# Editing a minibinder against a Streptomyces response regulator domain

The starting design is an 87-residue helical minibinder: MEKAEEIYVKFFRALLEFGIDDDEDIEEFVKQVSEYYGFETEDSKKIFELAKSMRKKVRKSGSMSPEAIDKFVREFRKALRKLLRKQ

Its target is a response regulatory domain-containing protein from Streptomyces, possibly just one domain of it: MITVLLVATDEEAVVLREHIHRNPHFRVISHTPSPRLALAQAHVLLPDVAVLDPSMNGDSDPAVLFTGLRALAPPSGVILRTTPATADFPELGDVLEEGAVHRAPRDDENSLMEALITIGRRRESCDPDR

Structure prediction before any mutation:
Amino acid sequence: MITVLLVATDEEAVVLREHIHRNPHFRVISHTPSPRLALAQAHVLLPDVAVLDPSMNGDSDPAVLFTGLRALAPPSGVILRTTPATADFPELGDVLEEGAVHRAPRDDENSLMEALITIGRRRESCDPDR
Amino acid sequence: MEKAEEIYVKFFRALLEFGIDDDEDIEEFVKQVSEYYGFETEDSKKIFELAKSMRKKVRKSGSMSPEAIDKFVREFRKALRKLLRKQ
Repeated sequence: MITVLLVATDEEAVVLREHIHRNPHFRVISHTPSPRLALAQAHVLLPDVAVLDPSMNGDSDPAVLFTGLRALAPPSGVILRTTPATADFPELGDVLEEGAVHRAPRDDENSLMEALITIGRRRESCDPDR
Repeated sequence: MEKAEEIYVKFFRALLEFGIDDDEDIEEFVKQVSEYYGFETEDSKKIFELAKSMRKKVRKSGSMSPEAIDKFVREFRKALRKLLRKQ
């Protein structure tokens, strides 16, 4: 069972939860549009992966959320949902090269599930911290 | 009991560290924590009221140094223990 935290609006979270739960290996345990509340929740819930959607509230620096998720023990995997109209997260460029972060284009219907499966297999290995 | 105490203490510490002070956010957060860990609904309501009350004390103090956070977390833990043992 791989646990998922969604950072997205309530409307988008309904769609994402439905898609994710088509595979019973994954369970959405919480969602919020607020990066700050998401990070607070992550410290208590310790999700296996966080899905960051472009609909999330922009009041907080996404790099702070990102850094906080990677600083958990164990670290949360991170999936960045992207759009063609959304600029890349240039402040996150160095982090994207670490291999712990996956991009999932919103216009690719299979990309989110493919990223989840990749993260899930890595975390289920006999050495998940490698 | 011991597991619930540590989880709710982590919850309160997170409220302070991340500046979560809106009553509706606090209530939803404790509900999500309680639901995920399988804690009783009556506990989540009591924990919400305790957290809300203590969050007001923290707001009046004005300072959120690491030492102040540790102090308020210890106070929360003490009150939480009394609350949980009476069940």

The binder lays its first two helices against a largely helical, nonpolar patch. From helix 1, Ala14 and Phe18 together cover target Leu39, Ala40 and His43, while Ile20 in the following loop rests on target Arg36 and Leu37. In helix 2, Asp25, Phe29 and Val33 follow the target helix from Leu37 to Val44. Binder Gln32, Tyr36 and Tyr37 add hydrogen bonds and further packing.

All structures and outcomes here come from comparing computed predictions, and none is measured. Each mutant is built on, and judged against, the best design so far, called the baseline.

## F18W, I20Q, D25A and Q32N

What happens when F18W, I20Q, D25A and Q32N arrive together? The modelled interface deteriorates sharply, and the mutant cannot be placed reliably. Binder Ile20 and Asp25 had packed against target Leu37, and binder Gln32 had hydrogen-bonded to target Ser30 and Gln41. A more polar loop and shorter side chains may undo those contacts, but no edit can be singled out.

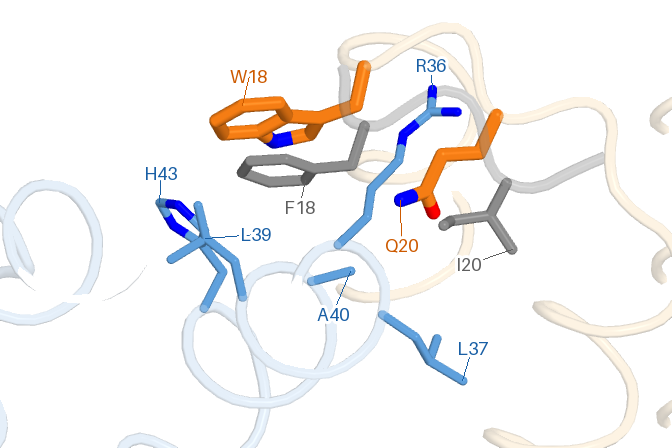
F18W and I20Q beside target Arg36, Leu37 and His43, with old side chains gray, new ones orange and target residues blue. Each close-up shows one of several predicted models, with close polar atoms joined by dashes; the text follows the consensus of the predictions, so the two can differ.

## A14L and Y36R

How do A14L and Y36R fare? They are predicted to be strongly deleterious. Binder Leu14 meets target His43 and Val44 instead of Ala40. The new arginine hydrogen-bonds to the backbone of target Leu45 but gives up the tyrosine's packing on target Ile29. Although further hydrogen bonds appear elsewhere, they apparently cannot make up for the altered packing.

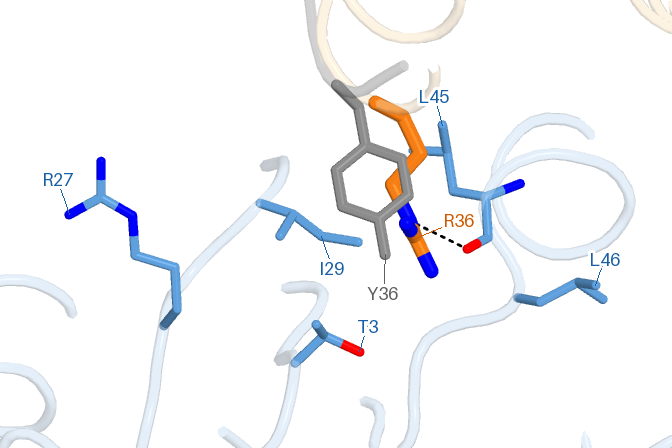
Y36R near target Ile29, Leu45 and Leu46.

## A14D and G19A

And if the edits are A14D and G19A? The pair is expected to reduce affinity greatly. Binder Asp14 keeps target Ala40 and adds His43, while loop position 19 still only grazes target Arg36. The contacts do not explain the loss, though burying a charge or removing a flexible glycine could be costly.

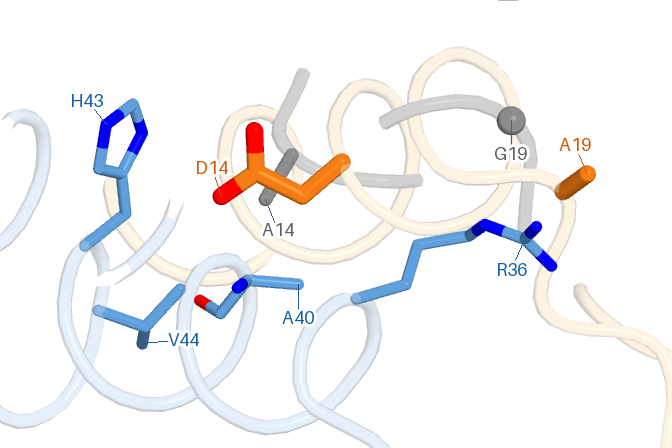
A14D and G19A with target Arg36, Ala40 and His43.

## F18G, F29Y and Y37F

What should we expect of F18G, F29Y and Y37F? The modelled interface deteriorates severely. Binder Tyr29 preserves the old packing and adds a hydrogen bond to the backbone of target Ala40. However, glycine at 18 abandons target Leu39, Ala40 and His43, and binder Phe37, lacking a hydroxyl, loses the bond to target Val44's backbone. Those losses probably dominate.

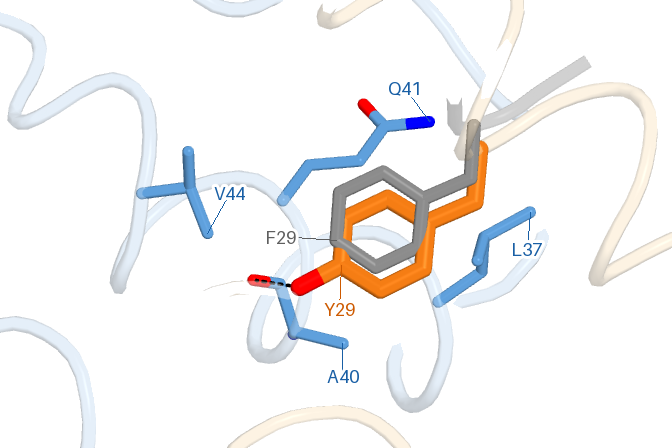
F29Y among target Leu37, Ala40, Gln41 and Val44.

## A14T and F18M

How does helix 1 take A14T and F18M? This mutant is predicted to be deleterious. Binder Thr14 sits on target Ala40 as alanine did, and binder Met18 retains target Leu39 and Ala40 but not His43. The missing aromatic ring may matter, as may threonine's poorer fit to a helix.

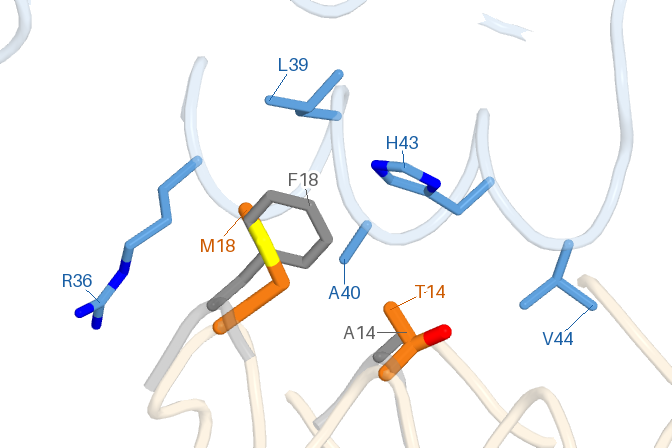
F18M and A14T facing target Leu39, Ala40 and His43.

## G19A, F29M, Q32L and Y36P

Where do G19A, F29M, Q32L and Y36P lead? They are expected to reduce affinity. In the binder, Ala19 changes little, Met29 lets go of target Val44, and Leu32 exchanges hydrogen bonds for packing. Binder Pro36 has no lasting contact, and neighbouring Tyr37 loses its hydrogen bond, suggesting that proline disturbs the end of helix 2.

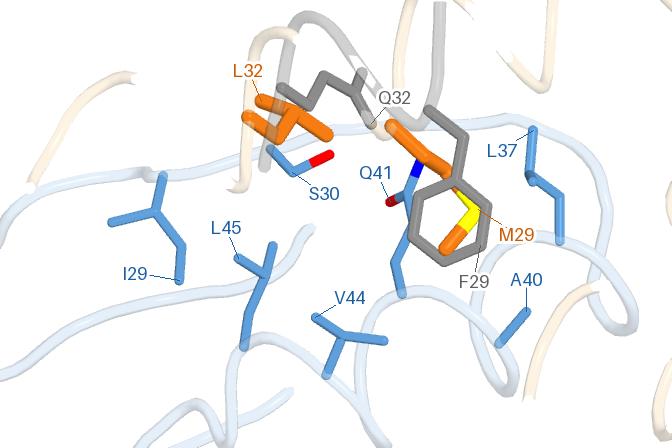
F29M and Q32L near target Ser30, Leu37, Gln41 and Val44.

## F11Y and F18M

What if F18M is paired with F11Y? The modelled interface deteriorates greatly, leaving no trustworthy pose. In the baseline, binder Phe11 only brushes target Val44. Since the earlier F18M mutant suffered less, the added hydroxyl may be poorly accommodated, although that mutant also carried A14T.

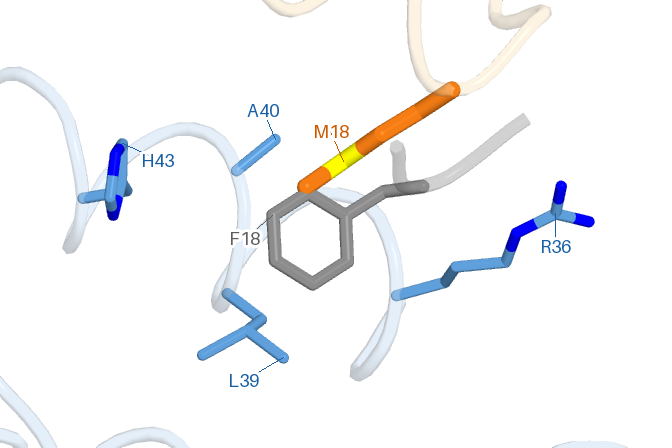
F18M beside target Leu39, Ala40 and His43.

## A14Q, E28R, F29A and K82E

What comes of A14Q, E28R, F29A and K82E? The modelled interface improves, and all four edits enter the baseline. Where binder Glu28 had no stable partner, Arg28 forms a salt bridge with target Asp10, a carboxylate that glutamate would tend to repel. Binder Gln14 keeps target Ala40 and is long enough to hydrogen-bond to His43.

Binder Ala29 gives up target Ala40 and Val44, but its backbone bonds to target Gln41, and binder Phe11 now packs against target Leu37 and Ala40. Binder Lys10 gains a bond to target His43's backbone, while binder Gln32 loses its bond to target Ser30. Position 82, in helix 4, stays off the interface. The new polar pairings plausibly help, though none is tested alone.

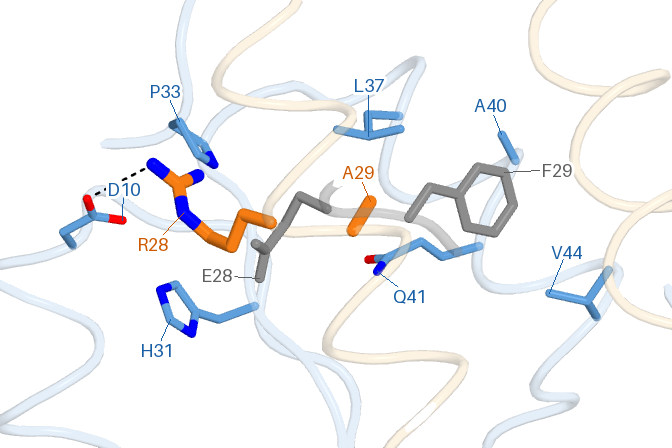
F29A and E28R with target Asp10, Leu37 and Gln41.

## F11M and L80V

Which way do F11M and L80V move things? They are expected to enhance affinity, and both are carried forward. Binder Met11 withdraws from the phenylalanine's packing and merely skims target Val44, while binder Val80 lies outside the interface. Elsewhere, binder Arg28 gains a hydrogen bond to target His31's backbone, and the backbone of binder Gly19 bonds to target Arg36. Binder Gln14 trades its hydrogen bond for packing on target Val44, and binder Ala29 loosens its contacts. Less bulk may let the helices settle differently.

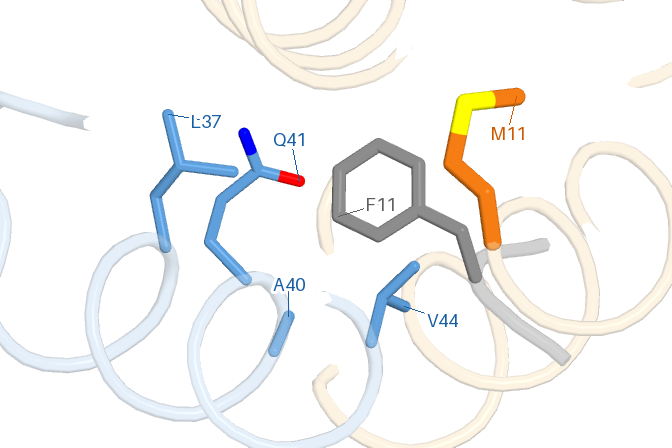
F11M near target Leu37, Ala40, Gln41 and Val44.

## I7F, L15Y, R28W and A29M

What do the larger side chains of I7F, L15Y, R28W and A29M bring? They are predicted to be highly deleterious, and no dependable pose emerges. Tryptophan cannot reproduce binder Arg28's salt bridge to target Asp10. The other positions had only glancing contacts, so enlarging them may crowd the interface.

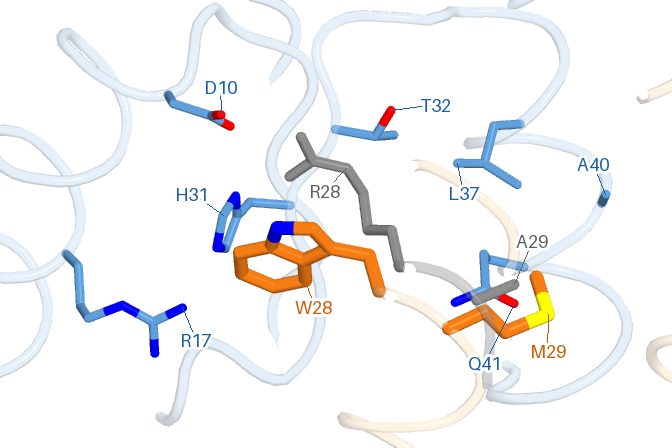
R28W and A29M, laid onto the baseline's pose, near target Asp10, His31 and Leu37.

## F18Q and I20V

How does the baseline respond to F18Q and I20V? The pair is predicted to be neutral and is not adopted here. Binder Gln18 holds target Leu39 and Ala40, but drops His43 and the hydrogen bond to Arg36. Binder Val20 covers target Arg36 and Leu37 as isoleucine did. Glutamine's methylene groups and a smaller branched residue seem to supply enough packing.

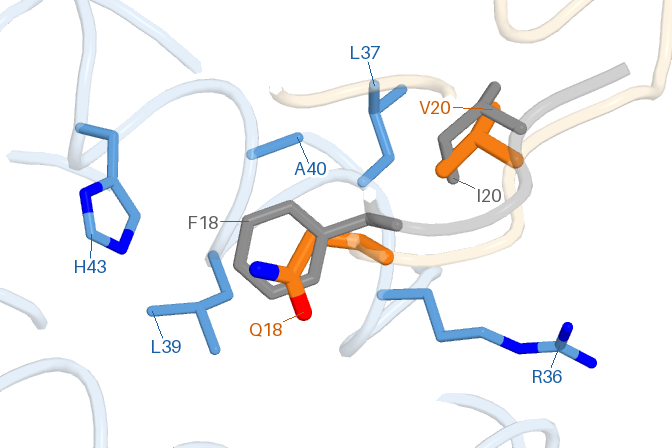
F18Q and I20V against target Arg36, Leu37, Leu39 and Ala40.

## K10L, F18W, Q32T and Y37M

What about K10L, F18W, Q32T and Y37M? The modelled interface deteriorates. Binder Trp18 keeps the phenylalanine's contacts, but the other edits remove hydrogen bonds: Leu10 loses the backbone of target His43, Thr32 loses target Ser30, His31 and Gln41, and Met37 loses the backbone of target Val44. Leaving those polar groups without their partners is a likely cost.

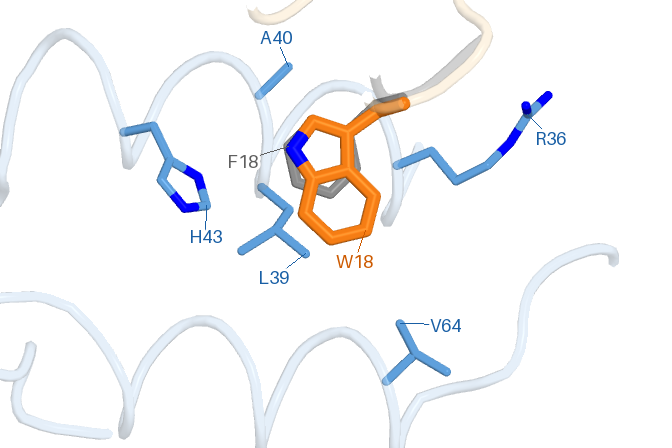
F18W alongside target Arg36, Leu39, Ala40 and His43.

## F18Q, Y36H and I47A

What is the effect of F18Q, Y36H and I47A? Expected affinity is about unchanged, and the baseline stands. Binder Gln18 again covers target Leu39 and Ala40. Binder His36 preserves the packing on target Ile29 and Leu45, suggesting that another flat ring can serve there. Position 47, in helix 3, has no persistent contact before or after.

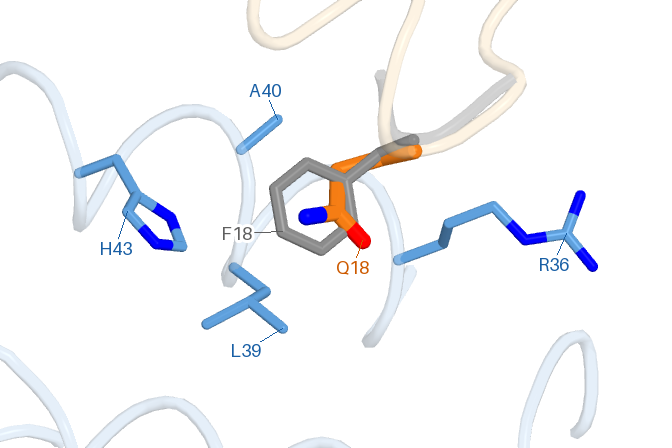
F18Q next to target Leu39, Ala40 and His43.

## M1S, F18Q and I20V

Suppose M1S joins F18Q and I20V: what then? The combination is predicted to be beneficial and becomes the baseline. Binder Gln18 and Val20 pack as they did without M1S. Binder Gln14 leaves target Val44 and regains its hydrogen bond to target His43, while binder Gly19 loses its bond to target Arg36. Only M1S separates this mutant from the neutral pair, yet that terminal position has no steady hold on the target, so any effect is presumably indirect.

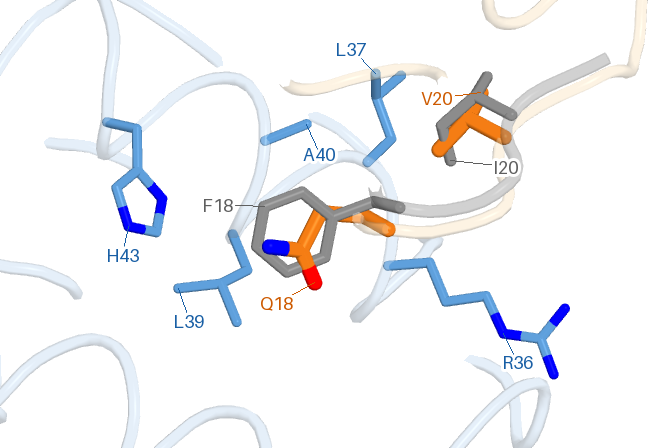
F18Q and I20V with target Arg36, Leu37, Leu39 and His43.

## I7W, Q14H and D25V

How do I7W, Q14H and D25V turn out? They are expected to reduce affinity sharply, and the binder's placement becomes uncertain. The edits replace binder Gln14, which bonded to target His43, and binder Asp25, which lay against target Leu37. They also put a large ring where binder Ile7 hardly reached target Val44. Any of these could upset the fit.

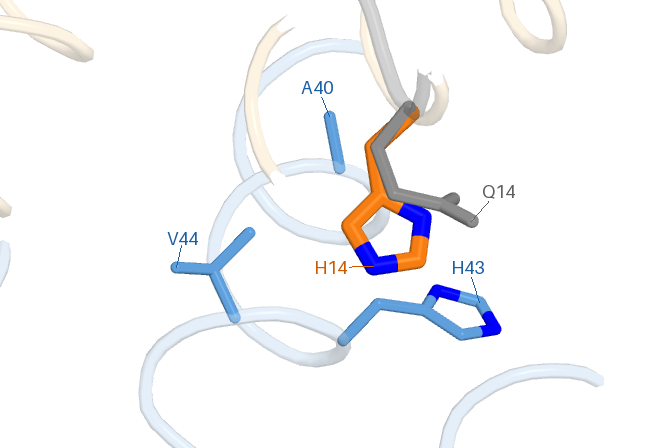
Q14H, laid onto the baseline's pose, beside target Ala40, His43 and Val44.

## A29I, Q32D and Y36F

What does helix 2 make of A29I, Q32D and Y36F? The modelled interface deteriorates drastically, with no credible pose to inspect. Aspartate is shorter than binder Gln32, and its charged side chain cannot donate hydrogen bonds, so the links to target Ser30, His31 and Gln41 may fail. Added bulk at binder position 29 or the lost hydroxyl at 36 could also contribute.

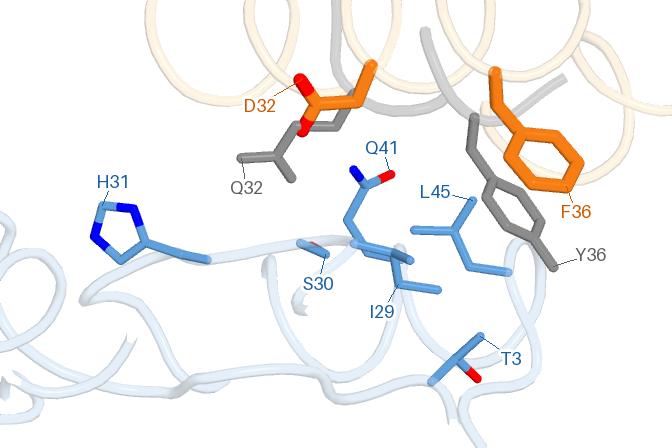
Q32D and Y36F, laid onto the baseline's pose, near target Ile29, Ser30, Gln41 and Leu45.

## E42K, M54V and K86E

Where do E42K, M54V and K86E leave us? They are predicted to be neutral and are not kept. These binder positions lie in helices 3 and 4, and neither the old nor the new side chains engage the target consistently, which probably explains why even charge reversals are tolerated.

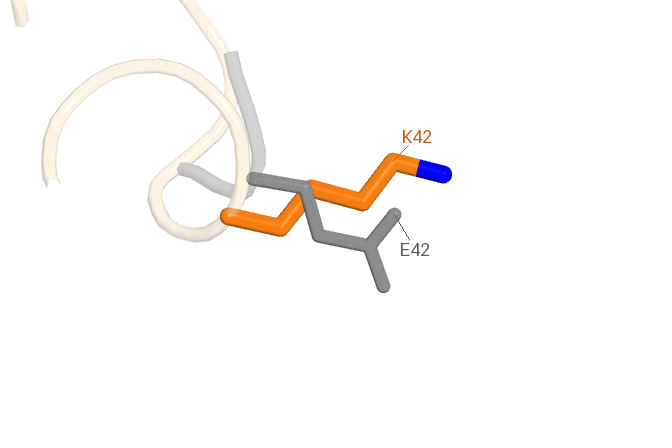
E42K, with no target residue close enough to be drawn.

## D25S, A29E and Q32M

What follows from D25S, A29E and Q32M? The mutant is predicted to be severely deleterious. Binder Ser25 nearly loses target Leu37, and binder Glu29 brings a charge against target Leu37 and Gln41. Binder Met32 packs against target Gln41 and Leu45 but makes none of glutamine's hydrogen bonds. The chemistry seems mismatched, with charge beside a leucine and a nonpolar chain at a polar site.

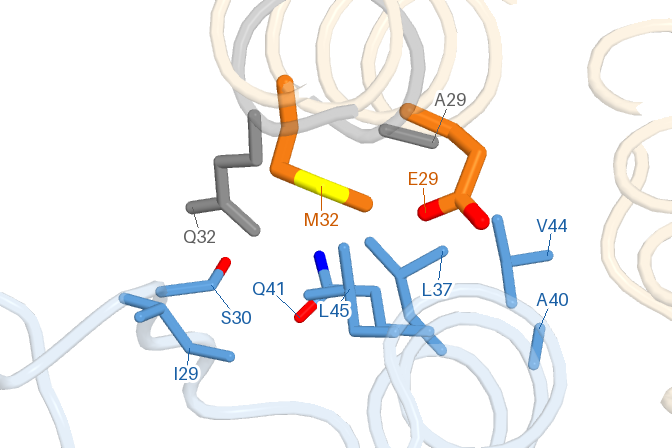
Q32M and A29E among target Ser30, Leu37, Gln41 and Leu45.

## What this target wants from a binder

The best design overall carries M1S, F11M, A14Q, F18Q, I20V, E28R, F29A, L80V and K82E. Its modelled interface is confidently predicted and improves greatly on the start.

Its sequence is: SEKAEEIYVKMFRQLLEQGVDDDEDIERAVKQVSEYYGFETEDSKKIFELAKSMRKKVRKSGSMSPEAIDKFVREFRKAVRELLRKQ

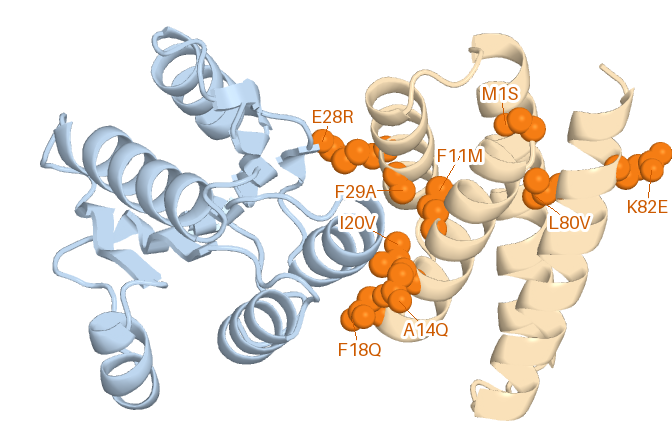
The whole final complex, with the target pale blue, the binder pale orange and side chains that differ from the start as orange spheres.

The predictions favor compact packing along the target helix, bordered by well-placed polar groups. On binder helix 2, they favor arginine at 28 to reach target Asp10 and His31, and glutamine at 32 to bond with target Ser30, His31 and Gln41. Binder position 36 appears to suit a ring over target Ile29 and Leu45, and 37 a tyrosine that bonds to target Val44's backbone. Binder Asp25 and Val33 cover target Leu37 and Val44 respectively, with a small alanine between them at 29.

On helix 1 and its loop, the favored choices are glutamine at 14 for target Ala40 and His43, enough side chain at 18 to cover target Leu39 and Ala40, and a branched nonpolar residue at 20 for target Arg36 and Leu37.

The predictions argue against replacing binder Arg28, Gln32 or Tyr37, putting acids at 14 or 29, adding a large ring at 7, or placing glycine at 18 or proline at 36. Because every mutant combines several edits, these preferences are inferences from the overall pattern.